# A nanobody against 5-carboxymethyl-2-hydroxymuconate isomerase

The target, 5-carboxymethyl-2-hydroxymuconate isomerase: MPHLSLEYSANLRGKVDFTELCLKLRDAVLGTGLFEIGAIRVRAFEASAWAVADALPENGFVDMSFRIGKGRSQEEKKRAGEAIFSTATNAMSRLLETQNFALSLEIREIESTLSWKKNAMHDRLRKQ

The starting nanobody: EVQLVESGGGLVQAGGSLRLSCVASGITISDDVLAWYRQPPGNERDWVATIGPTFIFYADSVKGRFTVSRDNAKNTLYLQMNSLEPEDTATYYCWDFTNYIWGQGTLVTVSS

Folding the sequences together gives this model.
């Protein structure tokens, strides 16, 4: 960890470049100074079926879940949340100007004793 | 070819100020997440400050004394360093998280 997951409604295809958004979000997470580059994963999942609010077909969403290890202060976690959320709001500003879009982010912490990891990228990237 | 080139380092007395520059060539940095790092003599590189499109962050050790900024017209990242202390002595590097590129560094020496 850190792992950032985006779930989005399929009606956002062509309205958001989710590959580019994942890259920008990776950069934002790194820019906090809180996380090592080799540990970062950002991914987007498309919902093929959804119902949002009053179920108008034009209603869409992006829900973000950020999972991290314990040990960071509340202020550090808020800094990470602000970097992620401001990056997302900037990238999706046109959708946020509509009356048909919801954007959310939450941060969840995992106990280190309940986390198992093997990550070969750490050895490669630490040599840089 | 893509390069980041730092300048503006030098010798300064404690309490003094310096402005570092990092000029990018071969890329446009206007939307990038950029950072300053420093490496004190005999030590590891430490994070100093980050500027992104929508956020700016500082390490606690420099908050209130250092200001990161960018000038998109000059394709340049800046670090304004005020109230310098001997502990700020280091080689300062710019870093581009978006393109994964380091500069070559500029030395800052703060004398007492």
């Amino acid at each position: 960890m850190p792992h950032l997951s985006l779930e989005y409604s399929a009606n956002l295809r062509g309205k958001v470049d989710f590959t580019e958004l994942c890259l920008k979000l990776r950069d934002a997470v790194l820019g906090t100074g809180l996380f090592e580059i080799g540990a970062i994963r950002v991914r987007a999942f498309e919902a093929s079926a959804w119902a949002v609010a009053d179920a108008l077909p034009e209603n869409g969403f992006v829900d973000m879940s950020f999972r991290i290890g314990k040990g960071r202060s509340q202020e550090e976690k808020k800094r990470a949340g602000e970097a992620i959320f401001s990056t997302a709001t900037n990238a999706m500003s046109r959708l946020l100007e509509t009356q048909n879009f919801a954007l959310s982010l939450e941060i969840r912490e995992i106990e280190s004793t309940l986390s198992w990891k093997k990550n070969a990228m750490h050895d490669r990237l630490r040599k840089q | 070819e893509v390069q980041l080139v730092e300048s503006g380092g030098g010798l300064v007395q404690a309490g003094g100020s310096l402005r570092l520059s990092c000029v990018a060539s071969g890329i446009t940095i206007s939307d990038d997440v950029l950072a300053w790092y420093r490496q004190p003599p005999g030590n590891e590189r430490d994070w100093v400050a980050t500027i992104g499109p929508t956020f700016i962050f500082y390490a606690d050790s420099v908050k209130g004394r250092f200001t990161v900024s960018r000038d998109n017209a000059k394709n340049t990242l800046y670090l304004q360093m005020n109230s310098l202390e001997p502990e700020d002595t280091a080689t300062y590097y710019c870093w581009d998280f978006t393109n994964y590129i380091w500069g070559q560094g500029t030395l800052v020496t703060v004398s007492s």

The site is largely helical. One target helix carries Asp27, Ala28, Leu30, Gly31 and Thr32 and runs into a loop holding Gly33 and Ile37. Another supplies Arg79, Ala83, Ser86 and Asn90, while Leu125 and Gln128 lie near the C-terminus. Numbering is sequential along each chain, with no antibody scheme applied.

The binder's CDR2 spans the two helices, with framework Trp47 alongside on target Thr32 and Gly33. CDR1 rests Val33 on target Asp27, and CDR3 reaches from that aspartate to the C-terminal residues.

All structures and binding effects here are computed predictions, not experimental findings. Each step applies its swaps to the current lead, the best design so far.

## The aromatic contacts of CDR2 and CDR3

With T50S/Y100W, the modelled complex seems much more tightly bound. Binder Ser50 packs on target Gly31 and hydrogen-bonds to its backbone, just as the threonine does. In CDR3, Tyr100 contacts target Ile37, Leu125 and Gln128, whereas Trp100 lies on Leu30 and Ile37. The broad indole plausibly suits these aliphatic side chains, though neither swap is tested alone. Both carry forward in the new lead.

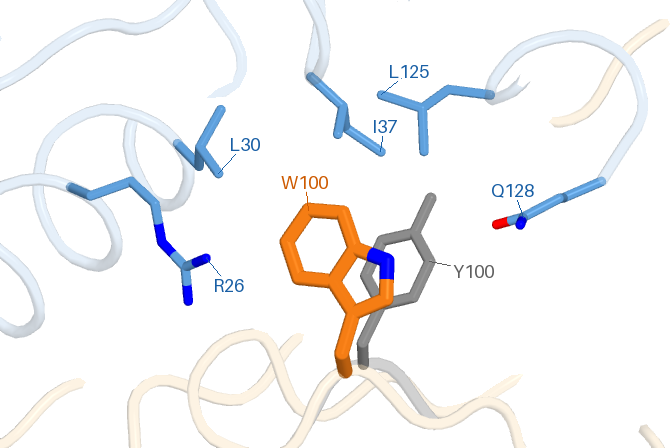
Y100W beside target Arg26, Leu30, Ile37, Leu125 and Gln128, with the old side chain gray, the new one orange and the target's residues blue. Only one of the repeated predictions is pictured each time, with dashes for its possible hydrogen bonds; the description keeps to bonds found in a majority of the models.

Under T54P/F57W, interaction with the target is predicted to be strongly disfavoured. Binder Thr54 hydrogen-bonds to target Ser86 and touches Asn90, but proline, having no donor, only packs on Ser86. Trp57 keeps the phenylalanine's contacts with target Arg79 and Ala83 and loses Thr32. Either change could be responsible, and the lead stands.

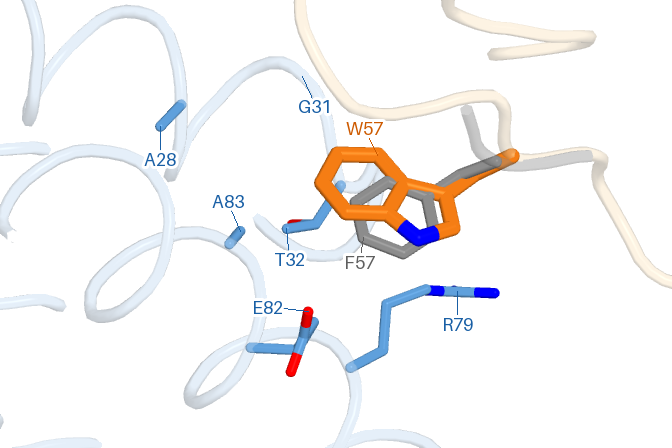
F57W near target Thr32, Arg79 and Ala83.

The predicted affinity of F57N is far below that of the current lead, and the variant has no reliable pose. Binder Phe57 bridges the helices, from target Thr32 to Arg79 and Ala83. A short, polar amide probably cannot replace that nonpolar surface.

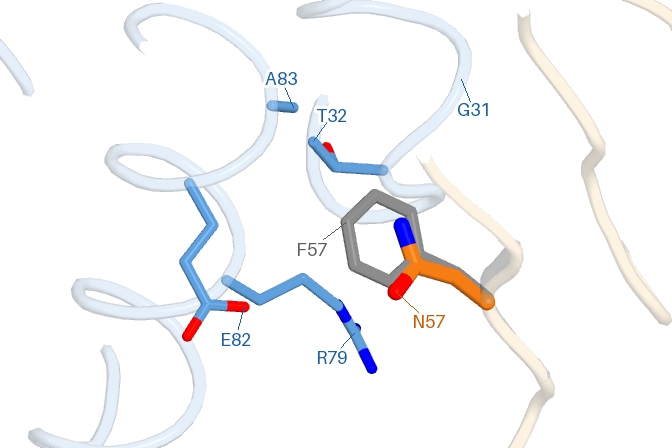
F57N, laid onto the earlier design's pose, near target Thr32, Arg79 and Ala83.

Predicted binding with T54A/W100F worsens sharply. Binder Ala54 lacks the hydroxyl, yet still packs on target Ser86 and Asn90 and bonds to Ser86 through its backbone. Phe100 keeps target Ile37 but misses Leu30, and binder Phe97 slips off target Asp27. Thinner CDR3 packing is a reasonable suspect, although the swaps cannot be separated.

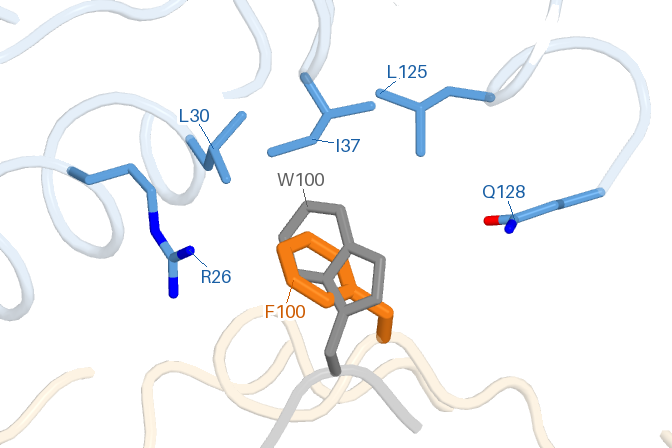
W100F near target Leu30 and Ile37.

## Around target Asp27

V33L/T98A is expected to make the nanobody bind much worse. Binder Leu33 keeps the valine's contact with target Asp27 and adds Gly31. Ala98, however, only grazes Asp27, where the threonine makes a hydrogen bond, and binder Phe97 loses its backbone bond to target Arg26. The added packing may be poor compensation for those polar contacts.

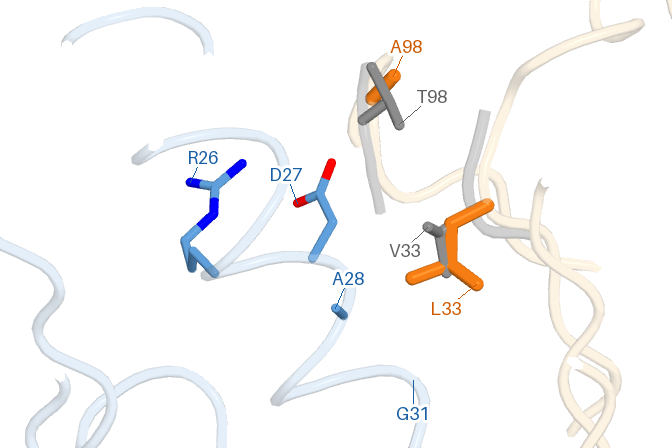
V33L/T98A near target Arg26, Asp27 and Gly31.

The binder with T98R is predicted to outbind the current lead, and takes its place. Where the threonine hydrogen-bonds to target Asp27, arginine forms salt bridges with both Glu20 and Asp27 and packs on Leu23. A long, positive side chain suits acids spread along a helix, apparently enough to outweigh the like charge of nearby target Arg26.

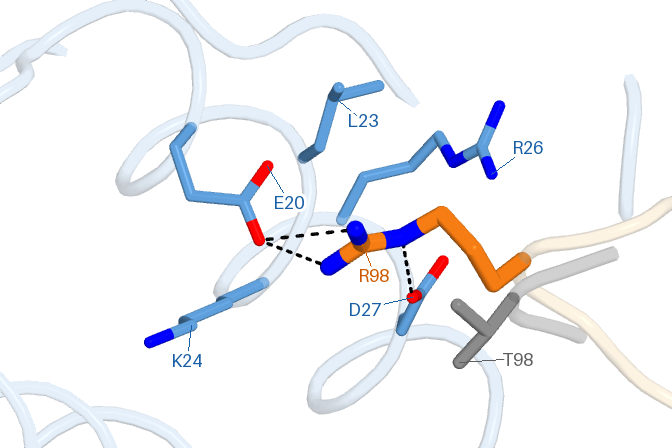
T98R among target Glu20, Leu23, Arg26 and Asp27.

With F55L/R98S, the complex seems far more loosely bound in the prediction, and its pose is uncertain. Serine has neither the charge nor the reach for binder Arg98's salt bridges. Leucine also removes the ring that binder Phe55 sets on target Ala28 and Ala83, so two parts of the interface are disturbed together.

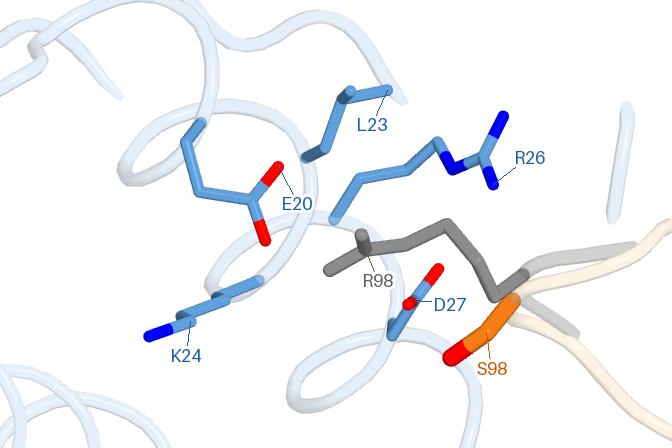
R98S, laid onto the earlier design's pose, near target Glu20, Leu23 and Asp27.

## Target Gly31 and the charged patch

Under S50K, the computed interaction is heavily disfavoured, with no dependable pose. Binder Ser50 sits directly against target Gly31 and bonds to its backbone. A glycine lets a partner approach closely, which probably leaves little room for a long, charged lysine.

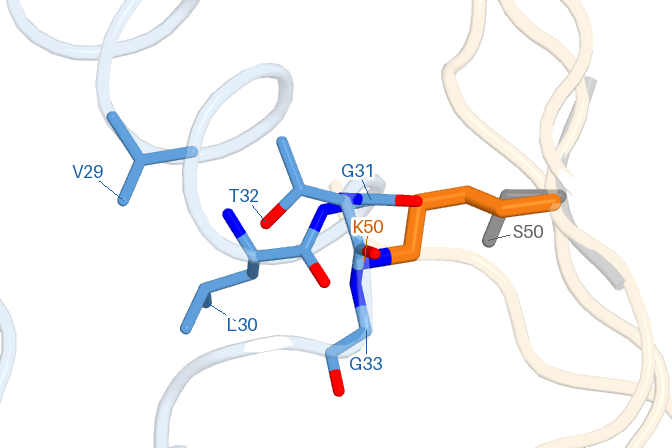
S50K, laid onto the earlier design's pose, near target Leu30, Gly31 and Thr32.

The V33L/R98P variant's modelled affinity is much lower than the current lead's. Binder Leu33 packs on target Asp27 as valine does, but Pro98 scarcely reaches that residue and gives up the salt bridges and the Leu23 contact. Binder Phe97 again loses its backbone bond to target Arg26, and binder Asp60 comes near the like-charged target Glu76. Proline may reshape the loop as well as remove its charge.

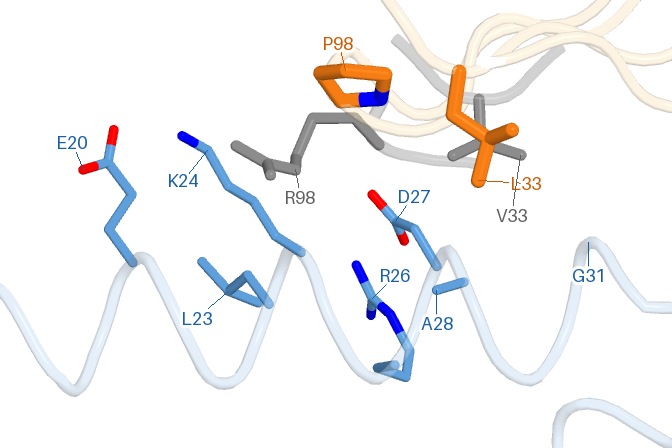
V33L/R98P near target Glu20, Leu23, Arg26 and Asp27.

Binding with R98I is predicted to worsen greatly, and the nanobody cannot be placed with confidence. This swap isolates binder position 98. Isoleucine can neither pair with target Glu20 and Asp27 nor hydrogen-bond as the original threonine does, which suggests that the acids need a polar partner.

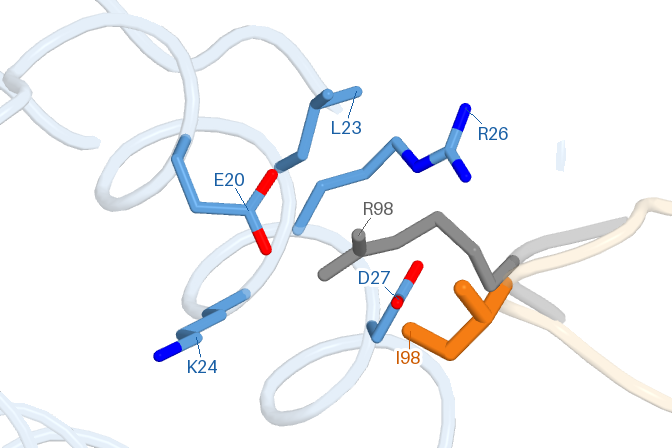
R98I, laid onto the earlier design's pose, near target Glu20, Leu23 and Asp27.

S50F makes the nanobody a far poorer binder in the model, again without a settled pose. Phenylalanine removes the hydroxyl facing the backbone of target Gly31 and adds considerable bulk. Since charged and aromatic replacements both fare badly, size or the lost hydrogen bond is a likelier cause than charge alone.

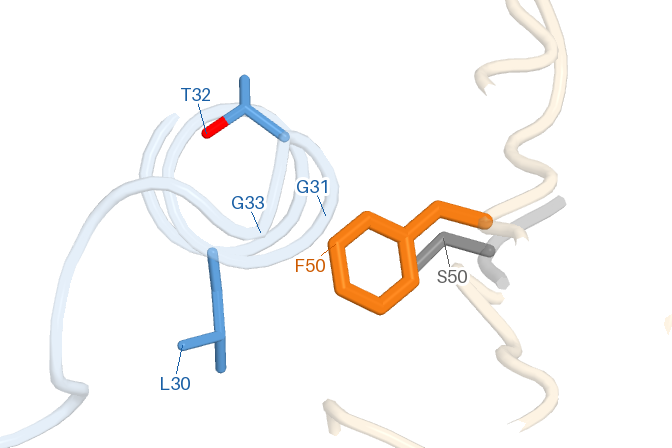
S50F near target Gly31, Thr32 and Gly33.

## CDR2 across the helices

The binder with T54W/F57I is predicted to underperform the current lead by a wide margin. Binder Trp54 leaves target Ser86, packing on Lys24 and making a backbone bond to Asn90, while Ile57 keeps target Thr32 and Ala83 but loses Arg79. Binder Phe55 trades target Ala83 for Asp27 and Gly31, and binder Trp47 lifts off target Thr32 and Gly33. The nanobody appears to be reseated, and a new salt bridge from its Lys63 to target Glu82 does not rescue it.

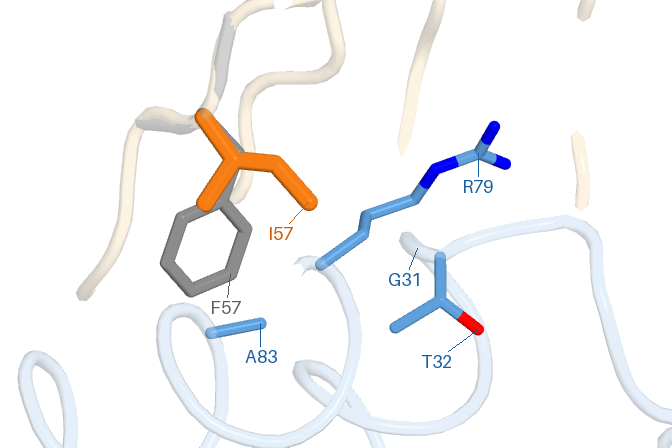
F57I near target Thr32, Arg79 and Ala83, with the old binder laid onto the new pose.

With T54S/F57A, the modelled complex seems more loosely bound, though the drop is not a large one. Binder Ser54 preserves packing on target Ser86 and Asn90 and hydrogen bonding to Ser86. Ala57 retains only target Arg79, and binder Trp100 loses a contact with target Arg26. Binder Phe55 gains target Gly31 and binder Tyr58 a backbone bond to target Arg79, which may soften the loss of the ring, although binder Asp60 again approaches target Glu76.

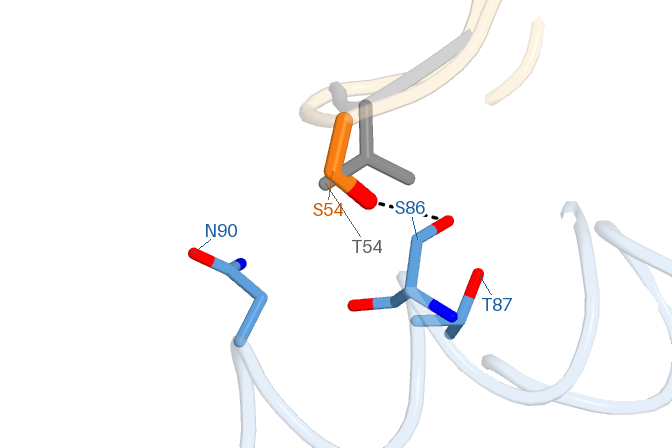
T54S beside target Ser86, Thr87 and Asn90.

## CDR3 and its neighbours

Under F55I/F97M, interaction is expected to be strongly disfavoured, and no trustworthy pose emerges. In the lead, binder Phe55 covers target Ala28 and Ala83, while Phe97 packs on target Asp27, Leu30 and Gly31 and bonds to Arg26 through its backbone. Both replacements are hydrophobic, so shape may matter at one position or both.

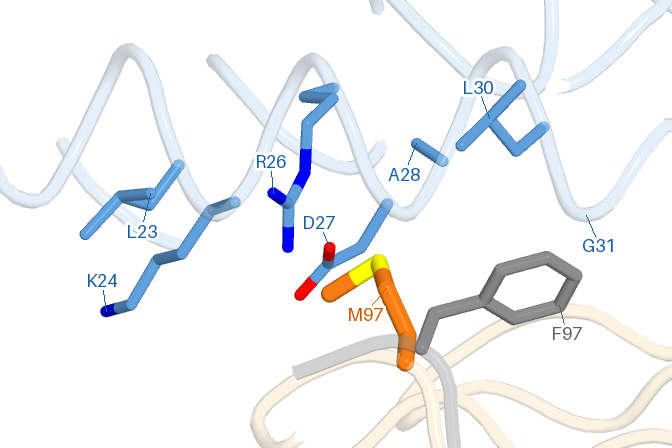
F97M, laid onto the earlier design's pose, near target Arg26, Asp27, Leu30 and Gly31.

For R98F, predicted affinity is far lower than for the current lead. The ring still packs on target Leu23, but the salt bridges to Glu20 and Asp27 are gone. Keeping the nonpolar contact and removing the like charge beside target Arg26 is not enough, which points to charge pairing as the arginine's main contribution.

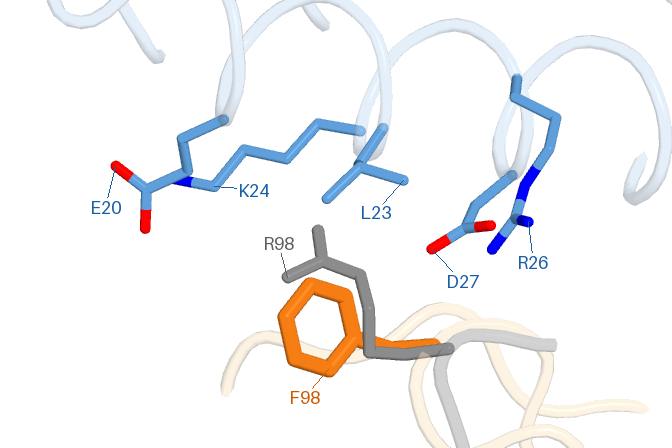
R98F among target Glu20, Leu23, Arg26 and Asp27.

Computed binding with V33I/S50K worsens severely, leaving the pose unresolved. Isoleucine enlarges the binder side chain facing target Asp27, and lysine again replaces the small hydroxyl residue against target Gly31. S50K alone gives the same result, so this step says little about Ile33.

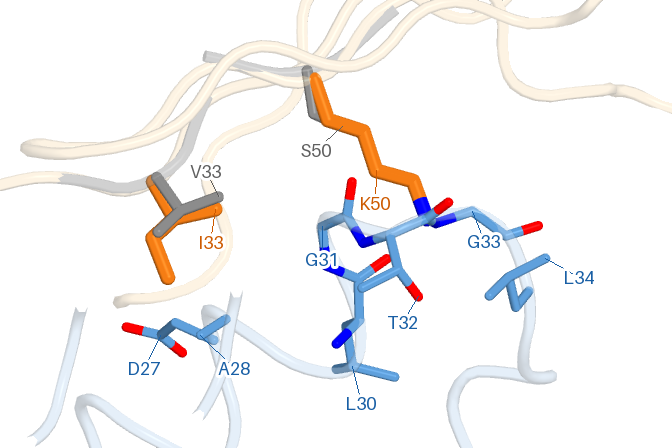
V33I/S50K, laid onto the earlier design's pose, near target Asp27, Ala28 and Gly31.

F97V/N99K is predicted to make the nanobody bind better, and both swaps enter the lead. Binder Val97 keeps the backbone bond to target Arg26 and the packing on Asp27 and Leu30, but gives up Gly31. Binder Phe55 now touches that glycine, and binder Trp95 gains target Leu30 and Ile37, so the smaller residue may let its neighbours settle closer. Neither Asn99 nor Lys99 makes a lasting target contact, and the contacts cannot tell us what the lysine contributes.

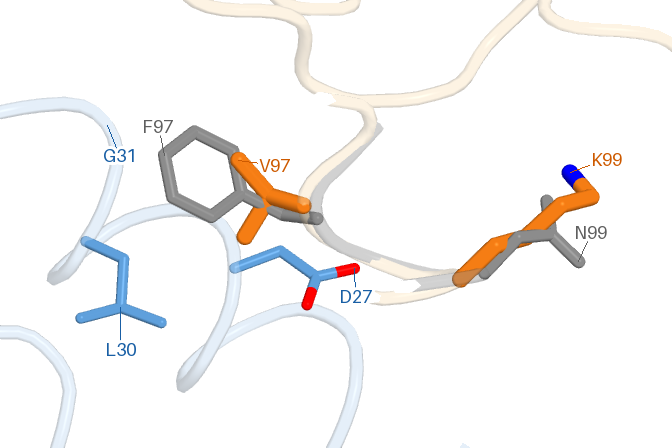
F97V/N99K near target Asp27, Leu30 and Gly31.

The binder with V33I/W100Y is expected to underperform the current lead. Binder Ile33 adds target Ala28 to its Asp27 contact. By now the lead's Trp100 packs on target Arg26, Leu30, Ile37 and Leu125 and hydrogen-bonds to Gln128, whereas tyrosine keeps only Ile37 and Leu125. Binder Trp95 also loses target Ile37, and binder Phe57 loses target Thr32. Reduced aromatic coverage may outweigh the relief of binder Lys63 moving away from target Arg79, though Ile33 could share the blame.

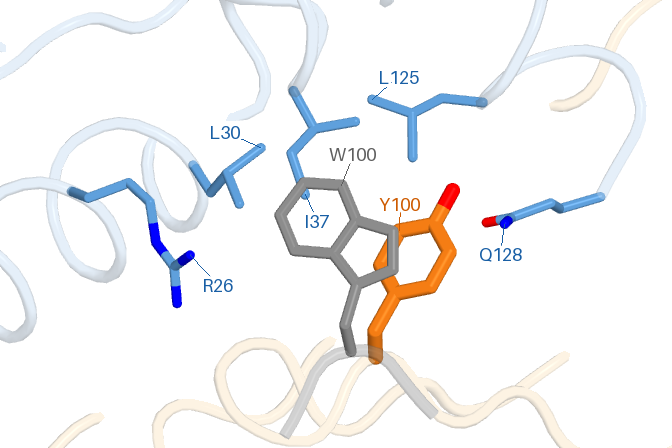
W100Y near target Arg26, Leu30, Ile37, Leu125 and Gln128.

## What this target wants

The best design overall carries T50S/F97V/T98R/N99K/Y100W. It is predicted to bind far better than the starting nanobody, with a confidently modelled interface.

Its sequence: EVQLVESGGGLVQAGGSLRLSCVASGITISDDVLAWYRQPPGNERDWVASIGPTFIFYADSVKGRFTVSRDNAKNTLYLQMNSLEPEDTATYYCWDVRKWIWGQGTLVTVSS

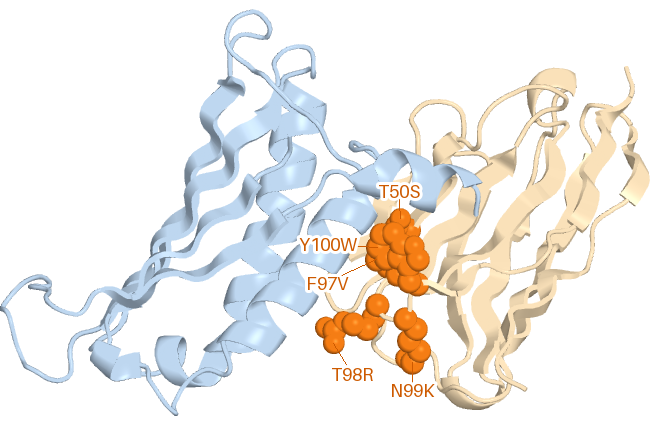
The whole final complex, with the target pale blue, the binder pale orange and side chains that differ from the start as orange spheres.

In CDR3, the predictions favour a long, positive side chain at binder position 98, where arginine pairs with target Glu20 and Asp27. They also favour broad aromatic cover over target Leu30 and Ile37, supplied by binder Trp100 and Trp95. A compact hydrophobic residue at 97 fits between these contacts, although valine is only tested together with Lys99.

In CDR2, they favour a small hydroxyl residue at binder position 50 against target Gly31, and phenylalanine at 57 across target Thr32, Arg79 and Ala83. Binder Phe55 over the target's alanines, Thr54 at target Ser86 and CDR1's Val33 at target Asp27 are sensible to keep, though none is varied alone. Framework Trp47 completes the packing on target Thr32, Gly33 and Arg79.

The clearest things to avoid, on these predictions, are bulk at binder position 50, a nonpolar residue at 98 and a small polar replacement for the ring at 57. Extra contacts at one position are no guarantee of better predicted binding when the surrounding interface loses its own.